A minibinder against a Clostridium ethanolamine utilization protein

The starting design is a 67-residue minibinder with four helices, lying along the N-terminal helix of its target, an ethanolamine utilization protein from Clostridium.

Target sequence: MNNEKLVELITKEVIRRMKAIIEENNSIKNKILILEHNENMCPIVKKRLEENNIIADSIDTMKDINEYKCILIQNISNNELRNISQGYGSSKKEKLIVDLILKGEKLYALEKGVEFEEYKDVAPKVLINVFEEYKNKLELFGVVFTSLKSIISNTNKVEKTIKEVVKKEENIKNNMESIVNEKCCIGNERVLNKKLISEMDIRNLKKEGVSEIIVAKKSIITPLAKDFARINNLVIKVES

Starting design: SSEIIKKLRKLVAKAKTEEEKKKVADKIFDEFFRPNMPNPFEYPFWKRLFRRYPSEFIEILEEVINQ

Here is the predicted structure of the unmutated complex.
Amino acid sequence: MNNEKLVELITKEVIRRMKAIIEENNSIKNKILILEHNENMCPIVKKRLEENNIIADSIDTMKDINEYKCILIQNISNNELRNISQGYGSSKKEKLIVDLILKGEKLYALEKGVEFEEYKDVAPKVLINVFEEYKNKLELFGVVFTSLKSIISNTNKVEKTIKEVVKKEENIKNNMESIVNEKCCIGNERVLNKKLISEMDIRNLKKEGVSEIIVAKKSIITPLAKDFARINNLVIKVES
Amino acid sequence: SSEIIKKLRKLVAKAKTEEEKKKVADKIFDEFFRPNMPNPFEYPFWKRLFRRYPSEFIEILEEVINQ
């Protein structure tokens, strides 16, 4: 067994045992943190989260950061985008965002909340490109721009996973773990024969309903492609 | 291989205080667990969970690597 397989097995087993602790403590609520002050919370966003059984705290009501399933930036103004892209924070919101990025926290941002995007059809192209560069820097910092639908879906997937651990423990009590090791076959796999695997390549395969992507040993997968695949539940395997 | 297990054992052995356990948990998660997470949306949640329960994470990890 090689090092990658060993680490994978250790990771899976630790996660499995940690899920049992979560269930036993009953302490994790289905909540997210929205990095906005109360007066800036969008009623439509709040309503959609509430309808999907997700509690949303604001900057003004936030608890320990470790209690949240997701940390979300609802809106990014032009000034905020510029400031954060330069590692600068003047407002409380900006300082918190920069601090969280420095601490290695994963942040999500609503694409529809990005202010400069409203002006793409009317503003000078050169000015729009300046803001696009700022946005690209936030992506390089690890900020993931996505939809509210994606946030809701993935937050509730985490909640469903916790509940499924509870059910599996009740059922497995009669069965050995060896039965669970029977292979899992996924019928939607695709082989990519390209030197460079970009985020666009992965995005196109997602559109086609592919769930598993096999790449050549010499292929280079961009960090953005890896992140996109992970966020969208696409598995990337290296051809043996 | 045994080299990875030796490295994990060294890291676990360094963690005596709660603050040291949080630091070790972050390091282990970022270096060993994050690349192997099945769903990348879940990894920020798991990282924060390990920070919330660092003693339990370390105890479980130690049990797993010593099997």
């Amino acid at each position: 067994m090689n090092n990658e397989k060993l680490v994978e097995l250790i990771t899976k087993e630790v996660i499995r045992r940690m899920k049992a602790i979560i269930e036993e403590n009953n302490s994790i609520k289905n909540k997210i943190l929205i990095l906005e002050h109360n007066e800036n919370m969008c009623p439509i966003v709040k309503k959609r989260l509430e309808e999907n059984n997700i509690i949303a705290d604001s900057i003004d009501t936030m608890k320990d950061i470790n209690e949240y399933k997701c940390i979300l930036i609802q809106n990014i103004s032009n000034n905020e985008l510029r400031n954060i892209s330069q590692g600068y924070g003047s407002s409380k919101k900006e300082k918190l965002i920069v601090d969280l990025i420095l601490k290695g926290e994963k942040l999500y941002a609503l694409e529809k909340g990005v202010e400069f995007e409203e002006y793409k059809d009317v503003a000078p192209k050169v000015l729009i490109n300046v803001f696009e560069e700022y946005k690209n820097k936030l992506e390089l910092f690890g900020v993931v721009f996505t939809s509210l639908k994606s946030i809701i879906s993935n937050t509730n997937k985490v909640e469903k996973t916790i509940k499924e651990v509870v059910k599996k423990e009740e059922n497995i009590k009669n069965n050995m773990e060896s039965i669970v090791n029977e292979k899992c076959c996924i019928g939607n796999e695709r082989v990519l024969n390209k030197k460079l695997i970009s985020e666009m390549d992965i995005r196109n395969l997602k559109k086609e309903g592919v769930s598993e992507i096999i790449v050549a040993k010499k292929s280079i997968i961009t960090p953005l492609a890896k992140d996109f695949a992970r966020i969208n539940n696409l598995v990337i395997k290296v051809e043996s | 291989s045994s080299e990875i297990i030796k490295k994990l054992r060294k890291l676990v052995a360094k963690a005596k205080t709660e603050e040291e356990k949080k630091k070790v948990a972050d390091k282990i998660f970022d270096e060993f667990f994050r690349p192997n997470m099945p769903n990348p949306f879940e990894y920020p949640f798991w990282k924060r969970l390990f920070r919330r329960y660092p003693s339990e994470f370390i105890e479980i990890l130690e049990e797993v690597i010593n099997q």

Binder residues I4, I5, F33, F57, I60 and V64 follow a hydrophobic stripe running from L6 to I21 of the target. The binder's third helix reaches beyond it, setting F41 against target Y108 and V158, F45 against target I28 and I162, and R48 against the target's backbone at Y68 and K69. Every structure and binding outcome described here is a computational prediction, not a measurement. Each mutant is compared with its parent, the best design at that point.

F57Y, in the fourth helix, is computed to be neutral. Either ring rests on target V14 and M18, so the added hydroxyl seems to be accommodated without contributing much. The parent keeps F57.

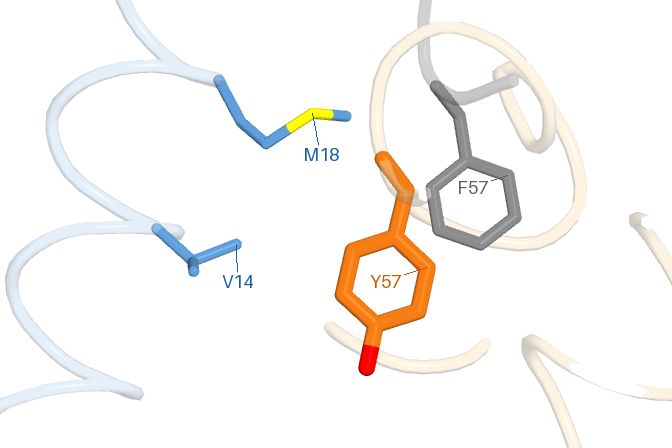
F57Y beside target V14 and M18, with the old side chain in gray, the new one in orange and target residues in blue. Only one of the repeated predictions is pictured each time, with dashes for its possible hydrogen bonds; the discussion ignores those that don't recur across predictions.

F33R is predicted to diminish binding and is dropped. The phenylalanine, on the second helix, covers target T11 and V14, whereas the arginine cannot be placed reliably. A flexible, charged side chain is probably a poor match for this largely nonpolar patch.

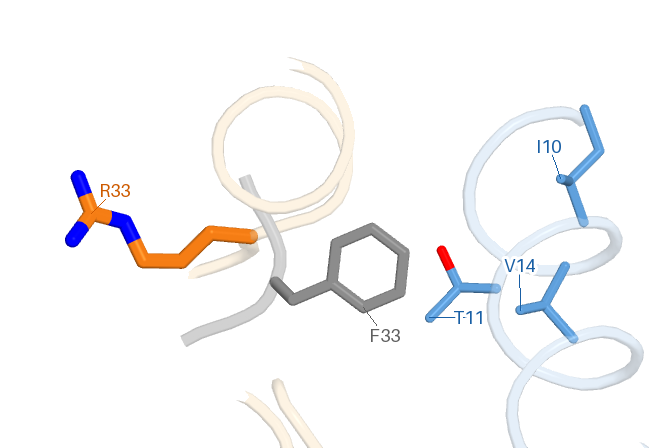
F33R with target I10, T11 and V14.

N36K leaves predicted binding essentially unchanged. The asparagine, also on the second helix, touches target E8 and T11. Lysine keeps both, reaches V7 and forms a salt bridge to E4. Perhaps the ion pair only repays the cost of desolvating and ordering the lysine. N36 stays.

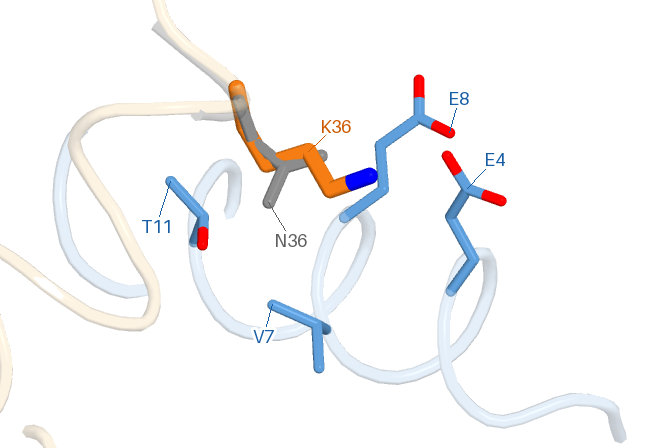
N36K near target E4, V7, E8 and T11, with the old binder superimposed on the new pose.

P44S brings a large predicted gain and becomes the parent. Both proline and serine lie against target K106, so the contact changes are elsewhere. The backbone of binder F41 now hydrogen bonds to target Y108, binder N36 hydrogen bonds to target T11, and binder F50 meets target I15, although binder L61 leaves target V14. Proline restricts the backbone and lacks an amide hydrogen, so removing it may let the third helix settle better.

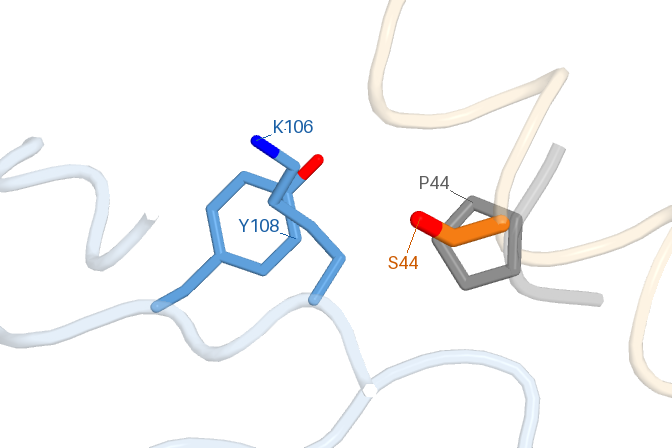
P44S with target K106 and Y108.

W46T is computed to make little difference to this parent and is not kept. The tryptophan, on the third helix, lies over target I15 and K19, while threonine only grazes K19. The contacts do not explain why losing so large a side chain is tolerated.

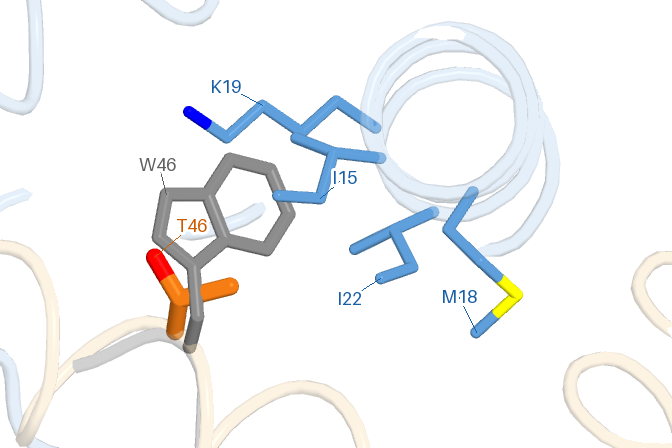
W46T with target I15, M18, K19 and I22.

With F45Y, binding is predicted to diminish sharply, so F45 remains. The phenylalanine sits among target K69, V158 and I162. Tyrosine keeps these and adds I28, but binder F41 loses target V158 and binder F50 loses target I15. The hydroxyl finds no hydrogen-bonding partner on the target, and fitting it into these greasy surroundings may both cost solvation and disturb nearby packing.

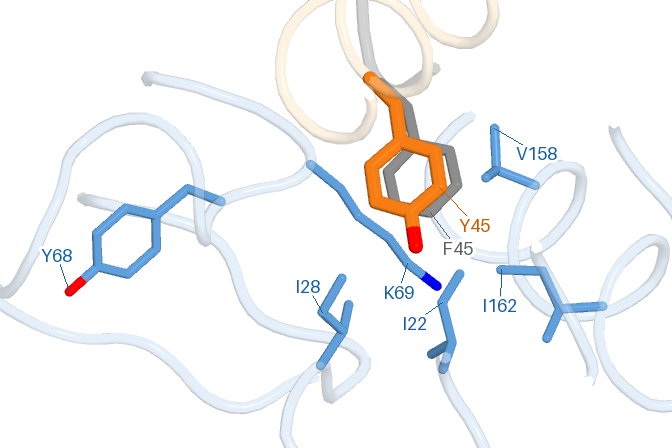
F45Y among target I22, I28, Y68, K69, V158 and I162.

F57I is a predicted loss and is set aside. Phenylalanine spans target V14 and M18, but isoleucine reaches only M18, and several third-helix contacts rearrange. Since tyrosine is tolerated here, the position seems to need the reach of an aromatic ring more than hydrophobicity alone.

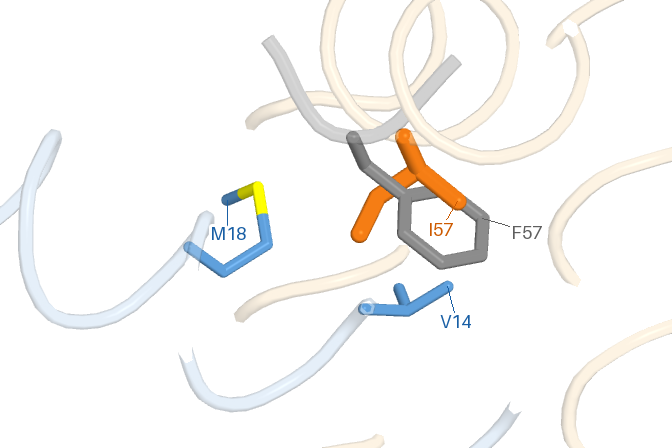
F57I with target V14 and M18.

L49V is computed to be strongly favorable, making P44S+L49V the parent. Valine holds the same target residues as leucine, I22 and I28. Binder F45, a helical turn away, picks up target I28, while binder N36 gives up its hydrogen bond to target T11. The shorter side chain may let the third helix seat more comfortably, though such modest changes do not fully account for the size of the effect.

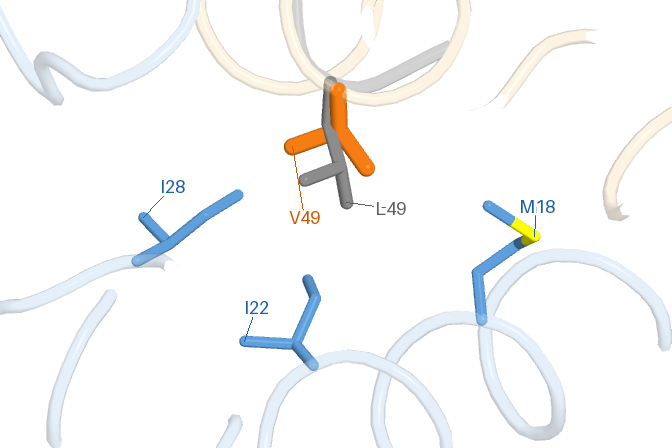
L49V near target M18, I22 and I28, with the old binder superimposed on the new pose.

F50A is predicted to boost binding further, and the parent is now P44S+L49V+F50A. The phenylalanine leans on target I15 and M18, whereas alanine only skims M18. In exchange, binder M37 reaches target T11, binder W46 reaches target I162, and binder E42 forms a salt bridge with target K157. Removing the ring plausibly gives its neighbors room to fit better.

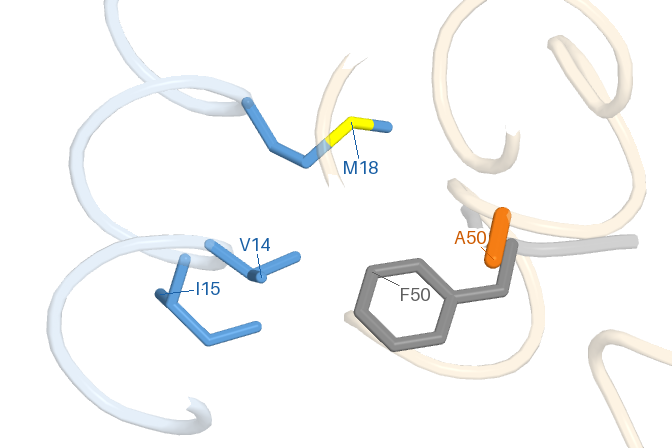
F50A with target V14, I15 and M18.

A large predicted loss follows from R48Y, which is discarded. Arginine lies against target N66 and I71, hydrogen bonds to the backbone of Y68 and K69, and pairs with E105. Tyrosine rests on target E67, Y68 and K69 with none of those polar interactions, and binder F41 loses target C70, T155 and V158. A neutral ring apparently cannot satisfy a site lined with backbone carbonyls and a carboxylate.

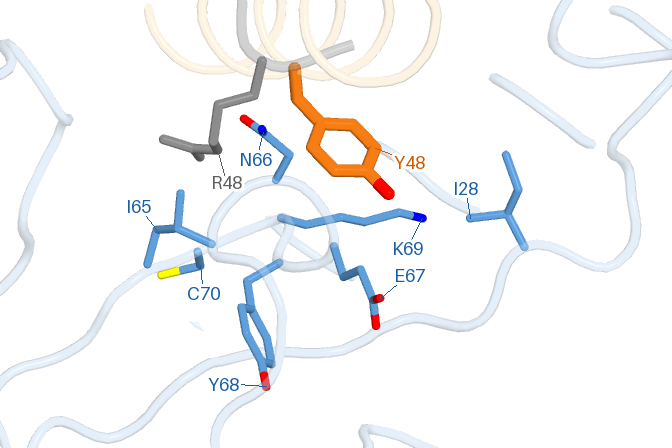
R48Y with target I28 and the stretch from I65 to C70.

E42Q is computed to be highly unfavorable, and E42 is retained. Glutamine is nearly the same shape as glutamate but uncharged, and it trades the salt bridge to target K157 for contact with V158. Meanwhile binder F41 loses target T155 and V158, and binder S44 loses target K106. The ion pair probably helps hold this end of the third helix in place.

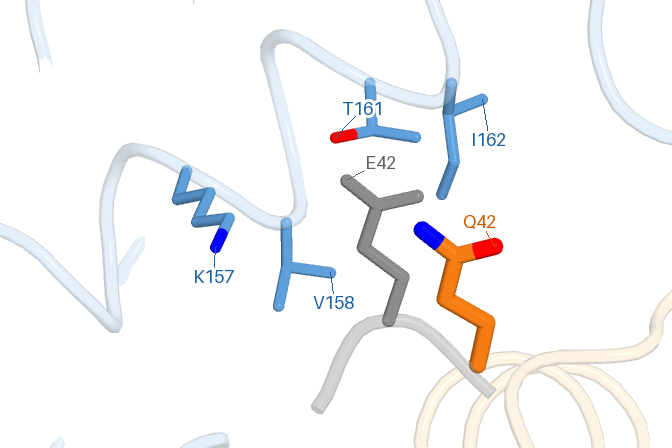
E42Q with target K157, V158, T161 and I162.

S44Y yields neither a predicted gain nor a loss, so serine stays. Tyrosine touches target K106 as serine does, although binder R48 slips off target I71. That such different side chains fare alike suggests the benefit of P44S comes from removing proline, more than from serine's small size.

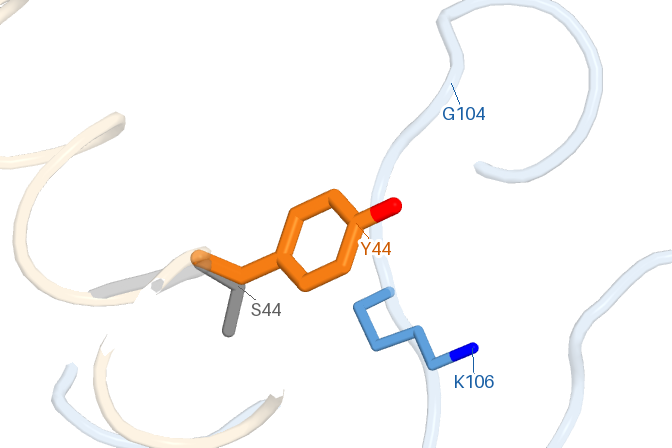
S44Y near target G104 and K106, with the old binder superimposed on the new pose.

W46T, now made in P44S+L49V+F50A, is predicted to diminish binding greatly and is rejected. Here the tryptophan spans target I15, M18, K19, I22 and I162, while threonine merely brushes I15 and M18. Binder F41 also loses its hydrogen bond to target Y108 and its packing on T155 and V158. The same substitution is neutral when binder L49 and F50 are present, so with both trimmed the tryptophan seems to bear more of the hydrophobic load. The comparison cannot say which trimming matters more.

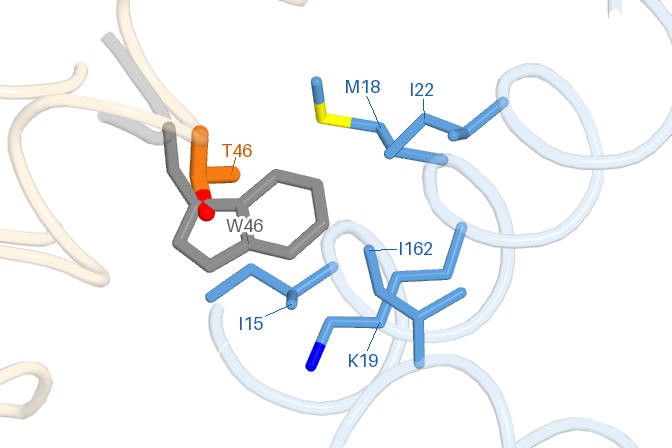
W46T with target I15, M18, K19, I22 and I162.

S1Q has no appreciable computed effect and is not carried forward. The N-terminal serine hydrogen bonds through its backbone to target N3, whereas glutamine makes no lasting contact with the target. Chain ends often fray, so that bond is probably worth little.

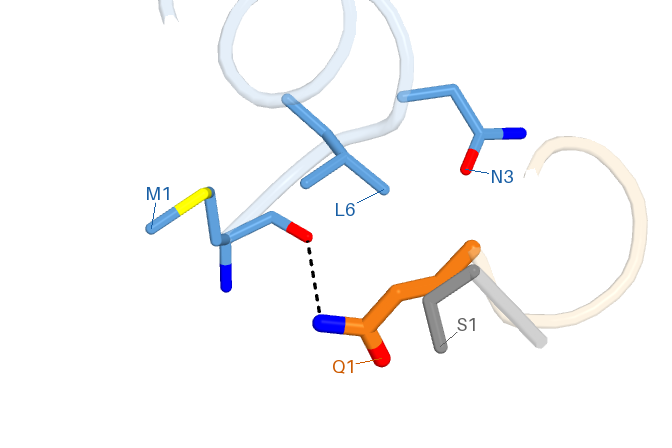
S1Q with target M1, N3 and L6.

R48K gives a large predicted loss, leaving arginine in place. Lysine preserves the salt bridge to target E105 and the packing on N66 and I71, but not the hydrogen bonds to the Y68 and K69 backbone. Binder E42 also parts from target K157, and binder F41 shifts from target T155 and V158 toward I151. Together with R48Y, this suggests that the site needs the forked hydrogen-bond donors of a guanidinium group, and that charge alone is insufficient.

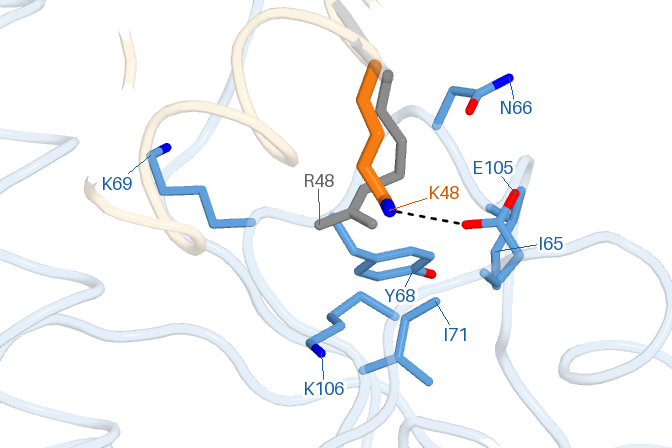
R48K with target I65, N66, Y68, K69, I71, E105 and K106.

E63G is computed to be about even with the parent, which stands. Glycine gives up the fourth helix's salt bridge to target R17 and scarcely contacts that residue. The bridge may contribute little, or its loss may be offset as binder N39 hydrogen bonds to target N154 and binder V49 meets target M18.

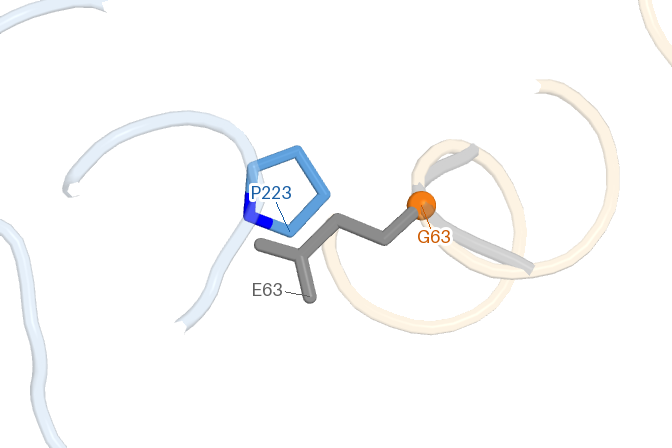
E63G with target P223 drawn and the old binder superimposed on the new pose.

The best design overall is P44S+L49V+F50A, a large predicted gain over the start, with a confidently modelled interface and all three substitutions in the third helix.

Final design: SSEIIKKLRKLVAKAKTEEEKKKVADKIFDEFFRPNMPNPFEYSFWKRVARRYPSEFIEILEEVINQ

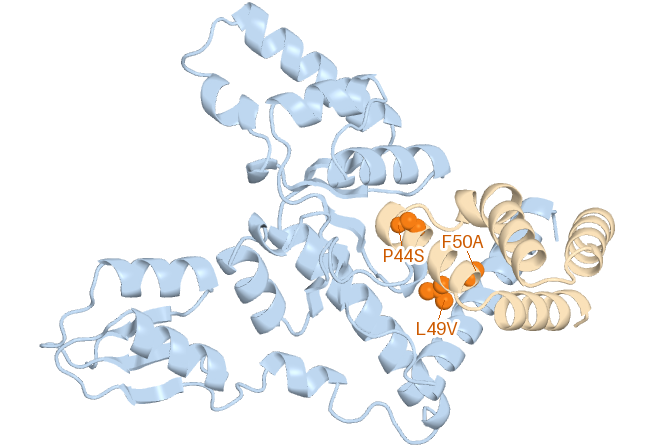
The final complex, with the target in pale blue, the binder in pale orange and the side chains changed by P44S+L49V+F50A as orange spheres.

The predictions favor a binder that covers the target's N-terminal helix with nonpolar side chains, including rings at binder positions 33 and 57 around target V14, and that anchors its third helix alongside. That helix does best with phenylalanine at 45, tryptophan at 46 once its neighbors are small, glutamate at 42 facing target K157, and arginine at 48 engaging target E105 and the Y68 and K69 backbone. Binder F41 is never substituted, but its packing erodes in every large predicted loss, so it too is likely to matter. Smaller side chains are favored at binder positions 49 and 50, valine and alanine respectively, and either serine or tyrosine serves at 44. Binder positions 1, 36 and 63 tolerate the substitutions tried. The predictions argue against proline at 44, arginine at 33, isoleucine at 57, and seemingly conservative changes at the anchors: adding a hydroxyl at 45, removing the charge at 42, or settling for lysine at 48.